# Mutations in a minibinder against a Sulfolobaceae peptidase A2 domain-containing protein

An exposed β-strand poses two chemical problems for a binder: its backbone groups need hydrogen-bond partners once water is displaced, and the side chains around it need a complementary surface. The site examined here, on the peptidase A2 domain-containing protein from Sulfolobaceae, consists mostly of strands and mixes nonpolar with charged residues.

Target sequence: MSKERKNTDILVFPFSEIFGNKVPLIDIFIECPSIGSMIKMKGLIDTGSRYTLLDEEKALYCFNNLDSRYHDLAVINGALTKRYLIKIKLGNSELDVPVSLFSLHSLSLPVVPEIILGREDFLEKFIVTLYKSHFITIYLD

Starting sequence of the 64-residue minibinder: MVYKNHSLDLKIEGGEKFVVIRPDDRNITIYAYFDLDMSDDDAYATAMEYTDMFIELVRKADGN

Folding the sequences together gives this model.
């Protein structure tokens, strides 16, 4: 009697080295209707962020009508902020992720990511590990 | 290629460069991602390092 087998997919990304700093950036794709395809971007694994923040310039480039993607309101930095559902591709998986728009260049970061991947809307969907400063794993089911 | 009973297959698909690592005795598939400008040789070398690390992690879990 043959058993049905479940395969576990594990994605592995190396840490990025930027000016001698090891940064946990992963590759993801977001939908970009303005060019009819997905675009690749570097996303920061950020356990210090509750929510996912998409760079405003990238969002304005990709989307003509973000209000049609309205999801909900969240309190971010003390302000009631709109979140929008966008399609993200991670490896071979696609998922809808609520994001807020921020000017990520206005943040005082040594590395400016294109998207900050937060806990509630992204990281908690997966088992995510940081193996020292060598690589990041993301477990997909 | 095969490395320590794991198949390692380099692919460039959909704007992504990755090595698919499959152990021969477990139902897992590991996708190790690299920048497109990384050489194939460096990607394979790094994927072998990842394989060594995963073998050791599995050995520790099994050998309690």
């Amino acid at each position: 009697m043959s058993k049905e087998r479940k395969n576990t997919d594990i994605l592995v990304f190396p840490f990025s080295e930027i000016f001698g700093n090891k940064v946990p950036l992963i590759d993801i794709f977001i939908e970009c209707p303005s060019i009819g395809s997905m675009i690749k971007m570097k996303g920061l694994i950020d356990t210090g962020s509750r929510y996912t923040l998409l760079d405003e310039e990238k969002a304005l480039y990709c989307f003509n009508n973000l209000d049609s993607r309205y999801h909900d309101l969240a309190v971010i930095n003390g302000a009631l902020t709109k979140r929008y559902l966008i399609k993200i591709k991670l490896g071979n998986s696609e998922l809808d992720v609520p994001v807020s728009l921020f000017s990520l260049h206005s943040l005082s970061l040594p590395v400016v990511p294109e998207i900050i991947l937060g806990r509630e809307d992204f990281l908690e969907k997966f088992i995510v590990t940081l193996y020292k400063s060598h690589f990041i794993t993301i477990y997909l089911d | 290629m095969v490395y320590k009973n794991h198949s390692l297959d380099l692919k460039i698909e959909g704007g992504e460069k990755f090595v698919v690592i499959r152990p021969d005795d477990r139902n897992i598939t590991i996708y190790a991602y690299f920048d497109l400008d990384m050489s194939d040789d460096d990607a394979y070398a790094t994927a072998m390092e990842y394989t060594d690390m995963f073998i050791e992690l599995v050995r520790k879990a099994d050998g309690n």

All structures and outcomes below come from computational prediction, and none from measurement.

In the starting design, binder strand 4 pairs with the backbone of target Thr8, Ile10 and Val12, while helix 1 lies against target Val12, Tyr131 and Phe135. Each trial is compared with the parent sequence, meaning the best design up to that point.

## Trial 1: G14M

G14M is predicted to be neutral for binding. Glycine and methionine in this binder loop both only graze target Phe29, so the added side chain appears to find little to engage. The parent sequence is retained.

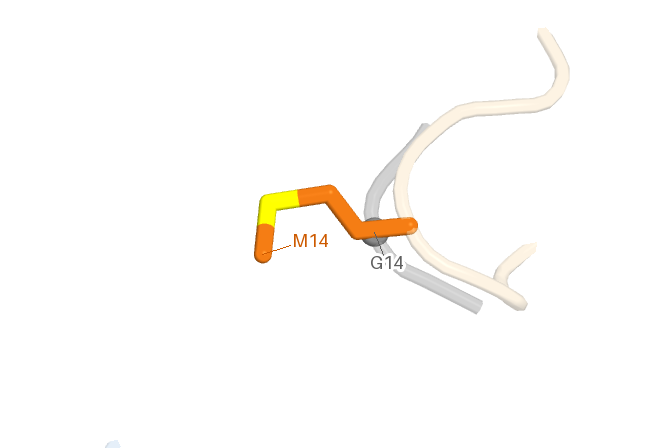
G14M is shown with no target residue near enough to draw; close-ups colour the old side chain gray, the new one orange and target residues blue. The close-ups each come from a single predicted structure, whose polar contacts are dashed; the discussion ignores those that don't recur across predictions.

## Trial 2: R22D, I30L and Y50L

Against the parent sequence, R22D with I30L and Y50L is predicted to lose heavily on binding. In the parent, binder Ile30 rests on target Ile10 and binder Tyr50 covers target Val12 and Phe135, while Arg22 in binder strand 3 has no consistent partner. The variant cannot be placed reliably on the target and is discarded. Disrupted nonpolar packing is plausible, but no single mutation can be blamed.

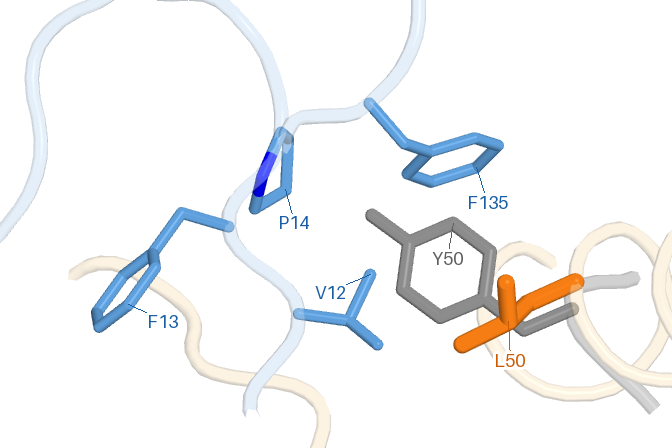
Y50L is shown with target Val12, Phe13, Pro14 and Phe135.

## Trial 3: N27D, A32R and Y33R

With N27D, A32R and Y33R, modelled target engagement is greatly reduced. In the parent, binder Asn27 hydrogen-bonds to target Arg5, binder Ala32 brushes target Val12, and binder Tyr33 lies over target Leu11 and Phe13. The variant yields no dependable bound structure and is dropped. Two arginines probably suit this nonpolar stretch poorly, although their effects are not isolated.

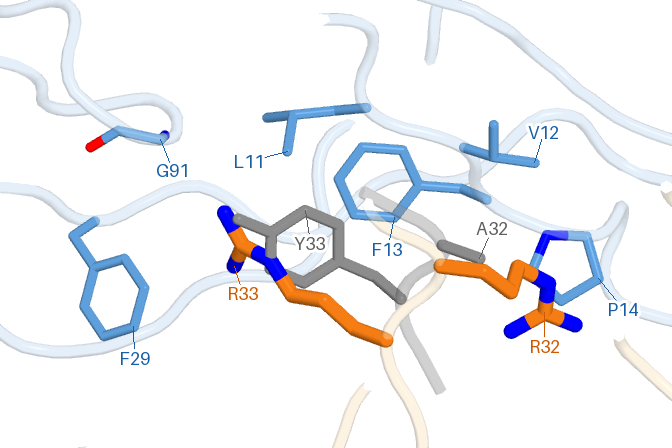
Y33R and A32R are shown with target residues including Leu11, Val12, Phe13 and Pro14.

## Trial 4: I30F

The I30F variant is expected to bind the target better. Ile30 in binder strand 4 contacts only target Ile10, whereas Phe30 spans Ile10 and Val12. Binder Met53 also gains contact with target His134. The larger ring likely fills more of the space over these neighbouring aliphatic side chains. I30F is carried forward.

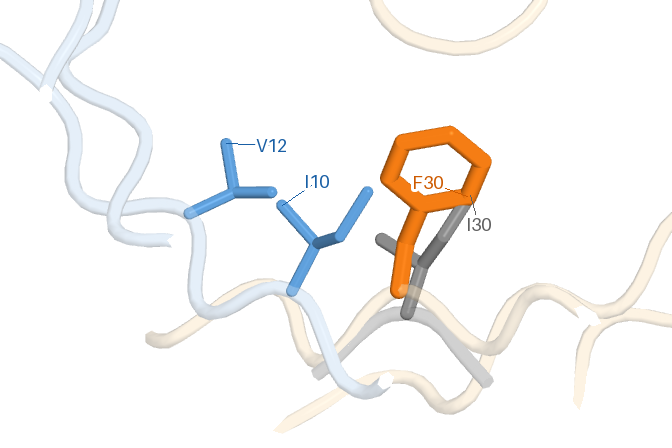
I30F is shown with target Ile10 and Val12.

## Trial 5: Y31W

The computed effect of Y31W on binding is neutral. Both strand 4 aromatics lie against target Asp9 and Leu11 and keep the backbone pairing with Ile10 and Val12. Tryptophan adds a hydrogen bond to Asp9, but binder Tyr33 loses contact with target Leu11, and the two changes may cancel. The parent sequence keeps Tyr31.

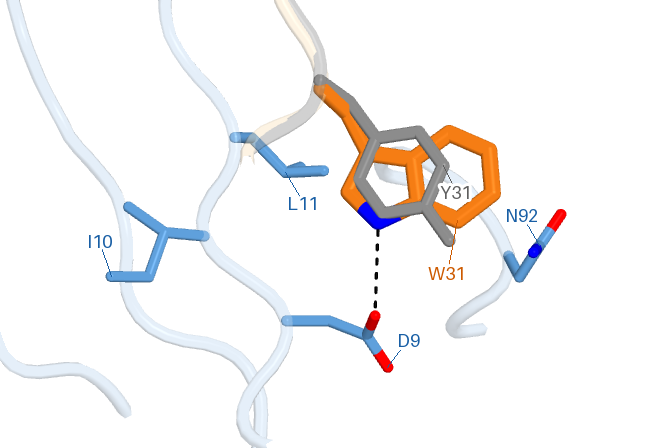
Y31W is shown with target Asp9, Ile10, Leu11 and Asn92.

## Trial 6: T29S

Against the parent sequence, T29S is predicted to lose on binding. Either strand 4 residue hydrogen-bonds to target Asn7 and pairs with the backbone of Thr8 and Ile10, so the contacts do not explain the loss. One possibility is that β-branched threonine holds a strand conformation better. Binder Thr29 stays.

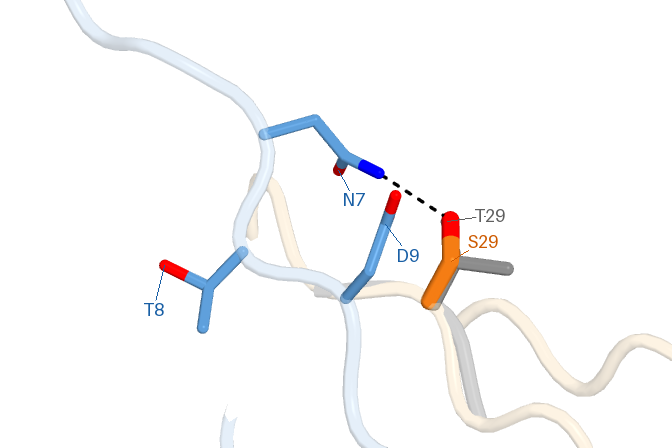
T29S is shown with target Asn7, Thr8 and Asp9.

## Trial 7: I28T

I28T leaves modelled target engagement comparable to that of the parent sequence. Threonine, β-branched like isoleucine, preserves this strand 4 position's backbone hydrogen bond to target Asn7 and its contact with target Ile10. Binder Leu57 newly meets target Tyr131, without evident benefit. The mutation is not kept.

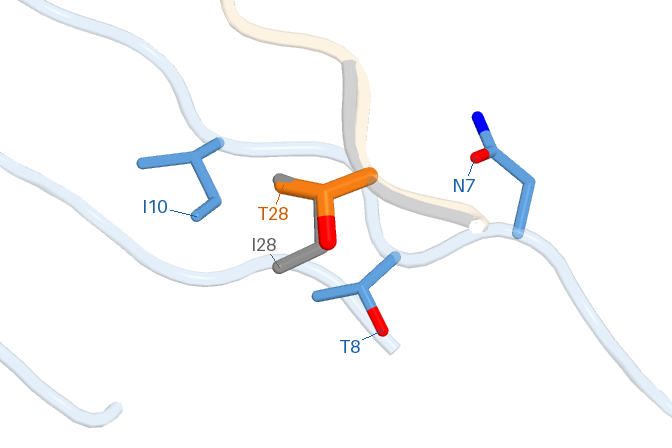
I28T is shown with target Asn7, Thr8 and Ile10.

## Trial 8: A32V

The A32V variant is expected to bind the target better. Ala32 in binder strand 4 scarcely reaches target Val12, whereas valine sits against it. Binder Phe34 and Tyr50 also gain contact with target Pro14, and Tyr50 forms a hydrogen bond to the backbone of target His134. A modestly larger, strand-favoring side chain may close a gap and settle its neighbours. A32V joins the parent sequence.

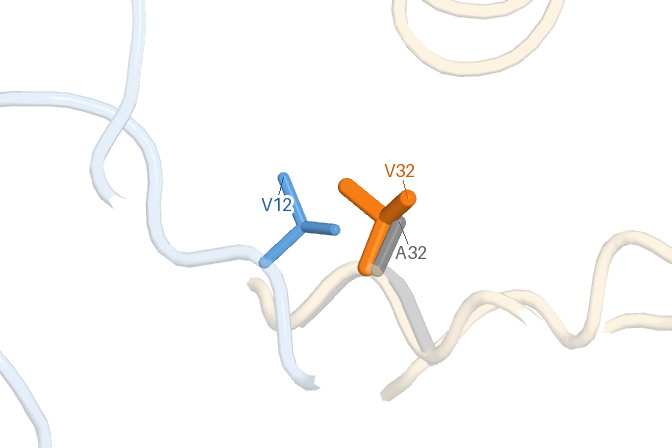
A32V is shown with target Val12.

## Trial 9: F30Y, Y31Q and V32Y

F30Y, Y31Q and V32Y together are predicted to be strongly unfavorable for binding. In the parent, binder Phe30 and Val32 between them cover target Ile10 and Val12, while binder Tyr31 engages target Asp9 and Leu11. No trustworthy complex emerges, and the variant is set aside. Added bulk and polarity at the centre of strand 4 may be responsible, but the individual effects are unresolved.

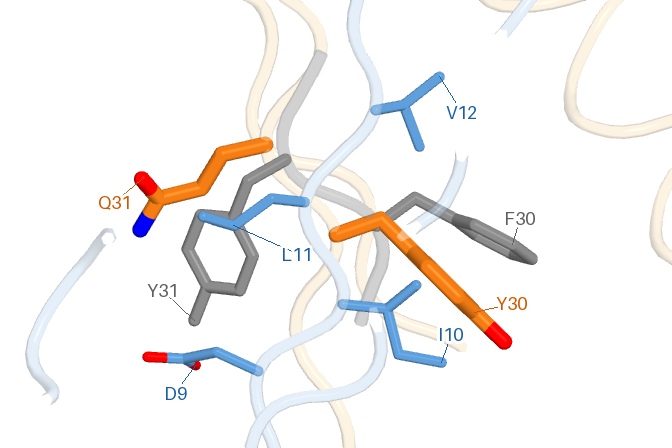
Y31Q and F30Y are shown with target Asp9, Ile10, Leu11 and Val12.

## Trial 10: E16Q, N27P and I28A

Against the parent sequence, E16Q with N27P and I28A is predicted to win on binding. Gln16 in binder strand 3 contacts target Phe29, as glutamate does. In the binder loop, Pro27 leans on target Arg5 where asparagine leans on target Asn7, and backbone pairing with Thr8 persists. Binder Ala28 keeps the backbone hydrogen bond to Asn7 but gives up target Ile10.

These contacts offer no clear explanation. Proline may stiffen the entry to strand 4, but no mutation can be credited alone. All three are carried forward.

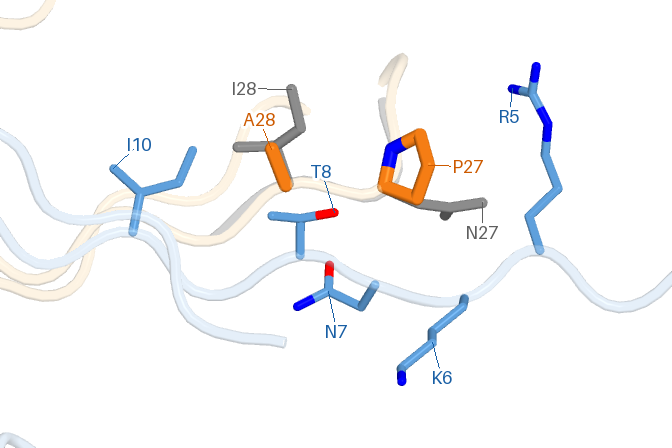
N27P and I28A are shown with target Arg5, Lys6, Asn7, Thr8 and Ile10.

## Trial 11: M53V

With M53V, computed target engagement is comparable to that of the parent sequence. The shorter side chain on binder helix 1 still reaches target Tyr131 and Phe135 but no longer His134, which suggests that this last contact contributes little. Met53 is retained.

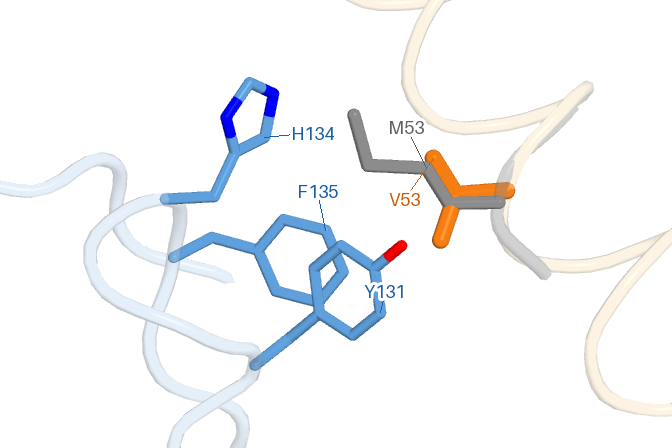
M53V is shown with target Tyr131, His134 and Phe135.

## Trial 12: F30M

The F30M variant is expected to bind the target worse. Methionine touches the same target residues as phenylalanine, Ile10 and Val12, so contact partners alone do not account for the result. A rigid, flat ring may cover them better than either flexible methionine or the smaller isoleucine. Binder Phe30 stays.

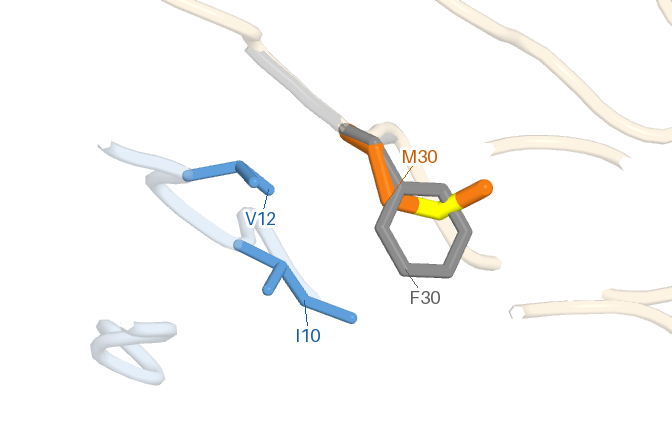
F30M is shown with target Ile10 and Val12.

## Trial 13: G63A

G63A has a neutral predicted effect on binding. Neither residue at this loop position near the binder's C-terminus makes lasting contact with the target. The parent sequence is unchanged.

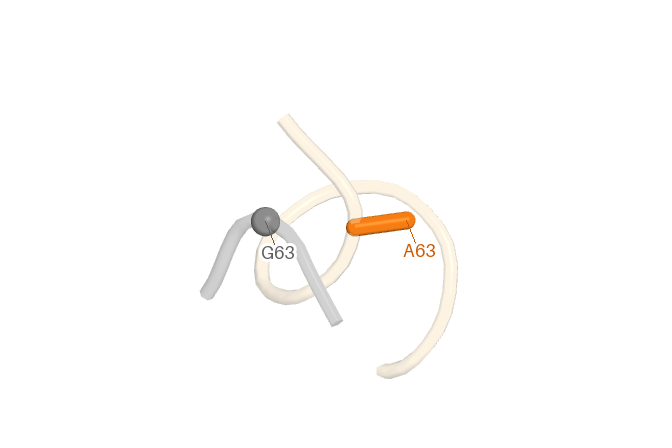
G63A is shown with no target residue close enough to draw.

## Trial 14: Y50F

Against the parent sequence, Y50F is predicted to tie on binding. The helix 1 ring stays on target Val12 and Phe135, exchanges Pro14 for Thr137, and loses its hydrogen bond to the His134 backbone. Binder Val32 picks up target Pro14 and binder Thr46 picks up target Phe135, while binder Phe54 leaves Val12 and Phe135. The hydroxyl appears dispensable, perhaps because the packing redistributes. Tyr50 is retained.

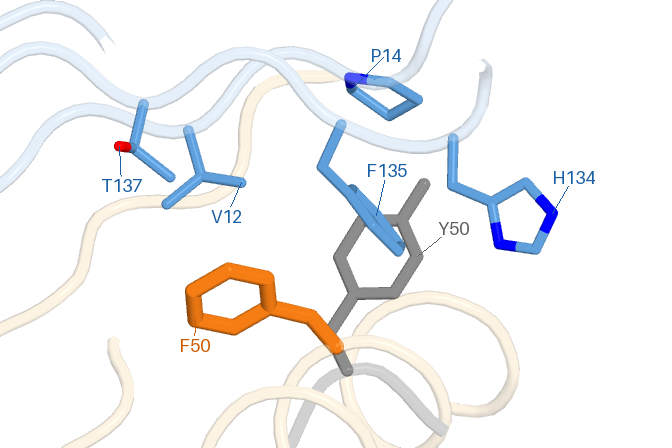
Y50F is shown with target Val12, Pro14, His134, Phe135 and Thr137.

## Trial 15: A28V

A28V gives modelled target engagement similar to that of the parent sequence. Both residues make only a backbone hydrogen bond to target Asn7. As with I28T, the side chain at this strand 4 position seems to matter little, and binder Ala28 stays.

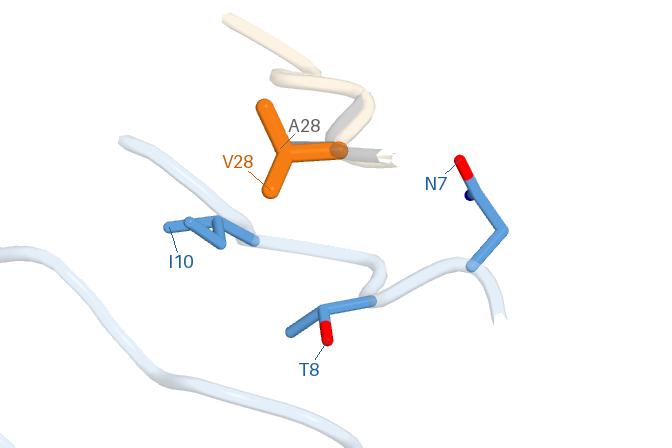
A28V is shown with target Asn7, Thr8 and Ile10.

## Trial 16: V32M, Y33I and Y50N

The variant carrying V32M, Y33I and Y50N is expected to bind the target far worse. Binder Met32 reaches beyond target Val12 to Pro14 and Phe135, and binder Ile33 keeps the partners of the tyrosine it replaces. Binder Asn50, however, retains only target Phe135, losing Val12, Pro14 and the His134 hydrogen bond. Binder Phe54 also leaves target Val12 and Phe135, and binder Tyr31 loses its hydrogen bond to target Asp9.

New contacts from binder Gln16 to target Asp27 and Lys40, and from binder Thr46 to target Phe135, evidently do not compensate. Loss of aromatic cover from helix 1 is a plausible cause, although the mutations cannot be separated. The variant is discarded.

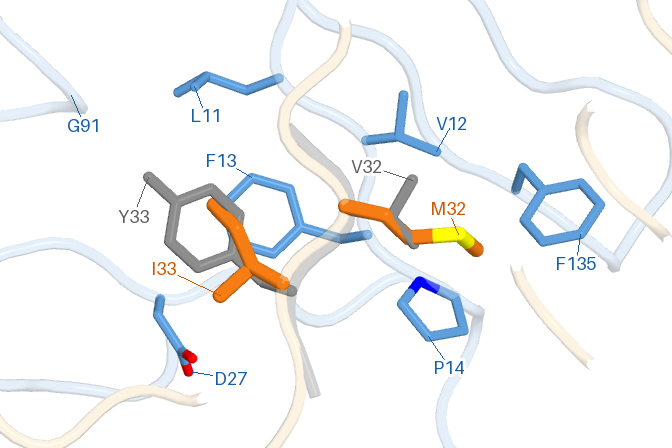
Y33I and V32M are shown with target residues including Leu11, Val12, Phe13, Pro14 and Phe135.

## Final design

The best design in the series carries E16Q, N27P, I28A, I30F and A32V. It is predicted to bind far better than the starting design, and its interface is modelled with confidence.

Final sequence: MVYKNHSLDLKIEGGQKFVVIRPDDRPATFYVYFDLDMSDDDAYATAMEYTDMFIELVRKADGN

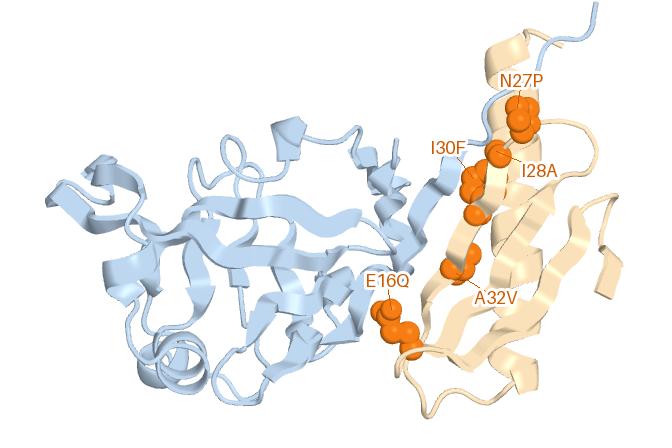
The whole final complex is shown with the target pale blue, the binder pale orange and the side chains that differ from the start as orange spheres.

## What the target wants from a binder

The predictions favor a binder strand that pairs with target Thr8, Ile10 and Val12 and covers the nonpolar side chains of the latter two. Single mutations support phenylalanine at binder position 30, compact valine at 32, and threonine over serine at 29. Binder Tyr31 and Tyr33 cover target Asp9, Leu11 and Phe13 on the other face, with tryptophan tolerated at 31.

On helix 1, the models favor cover for target Val12, Tyr131 and Phe135, with tyrosine or phenylalanine at binder position 50 and methionine or valine at 53, alongside Phe54 and Leu57. At the rim, binder Asp35 forms a salt bridge with target Lys42. Binder Gln16, Pro27 and Ala28 are supported only as a group, and the single mutations at binder positions 14, 28 and 63 make little difference.

The predictions disfavor combinations that introduce charge, polarity or excess bulk at binder positions 30 to 33, or that remove the rings at 31, 33 or 50. Every large loss involves several mutations, so this caution applies to the region more firmly than to any one residue.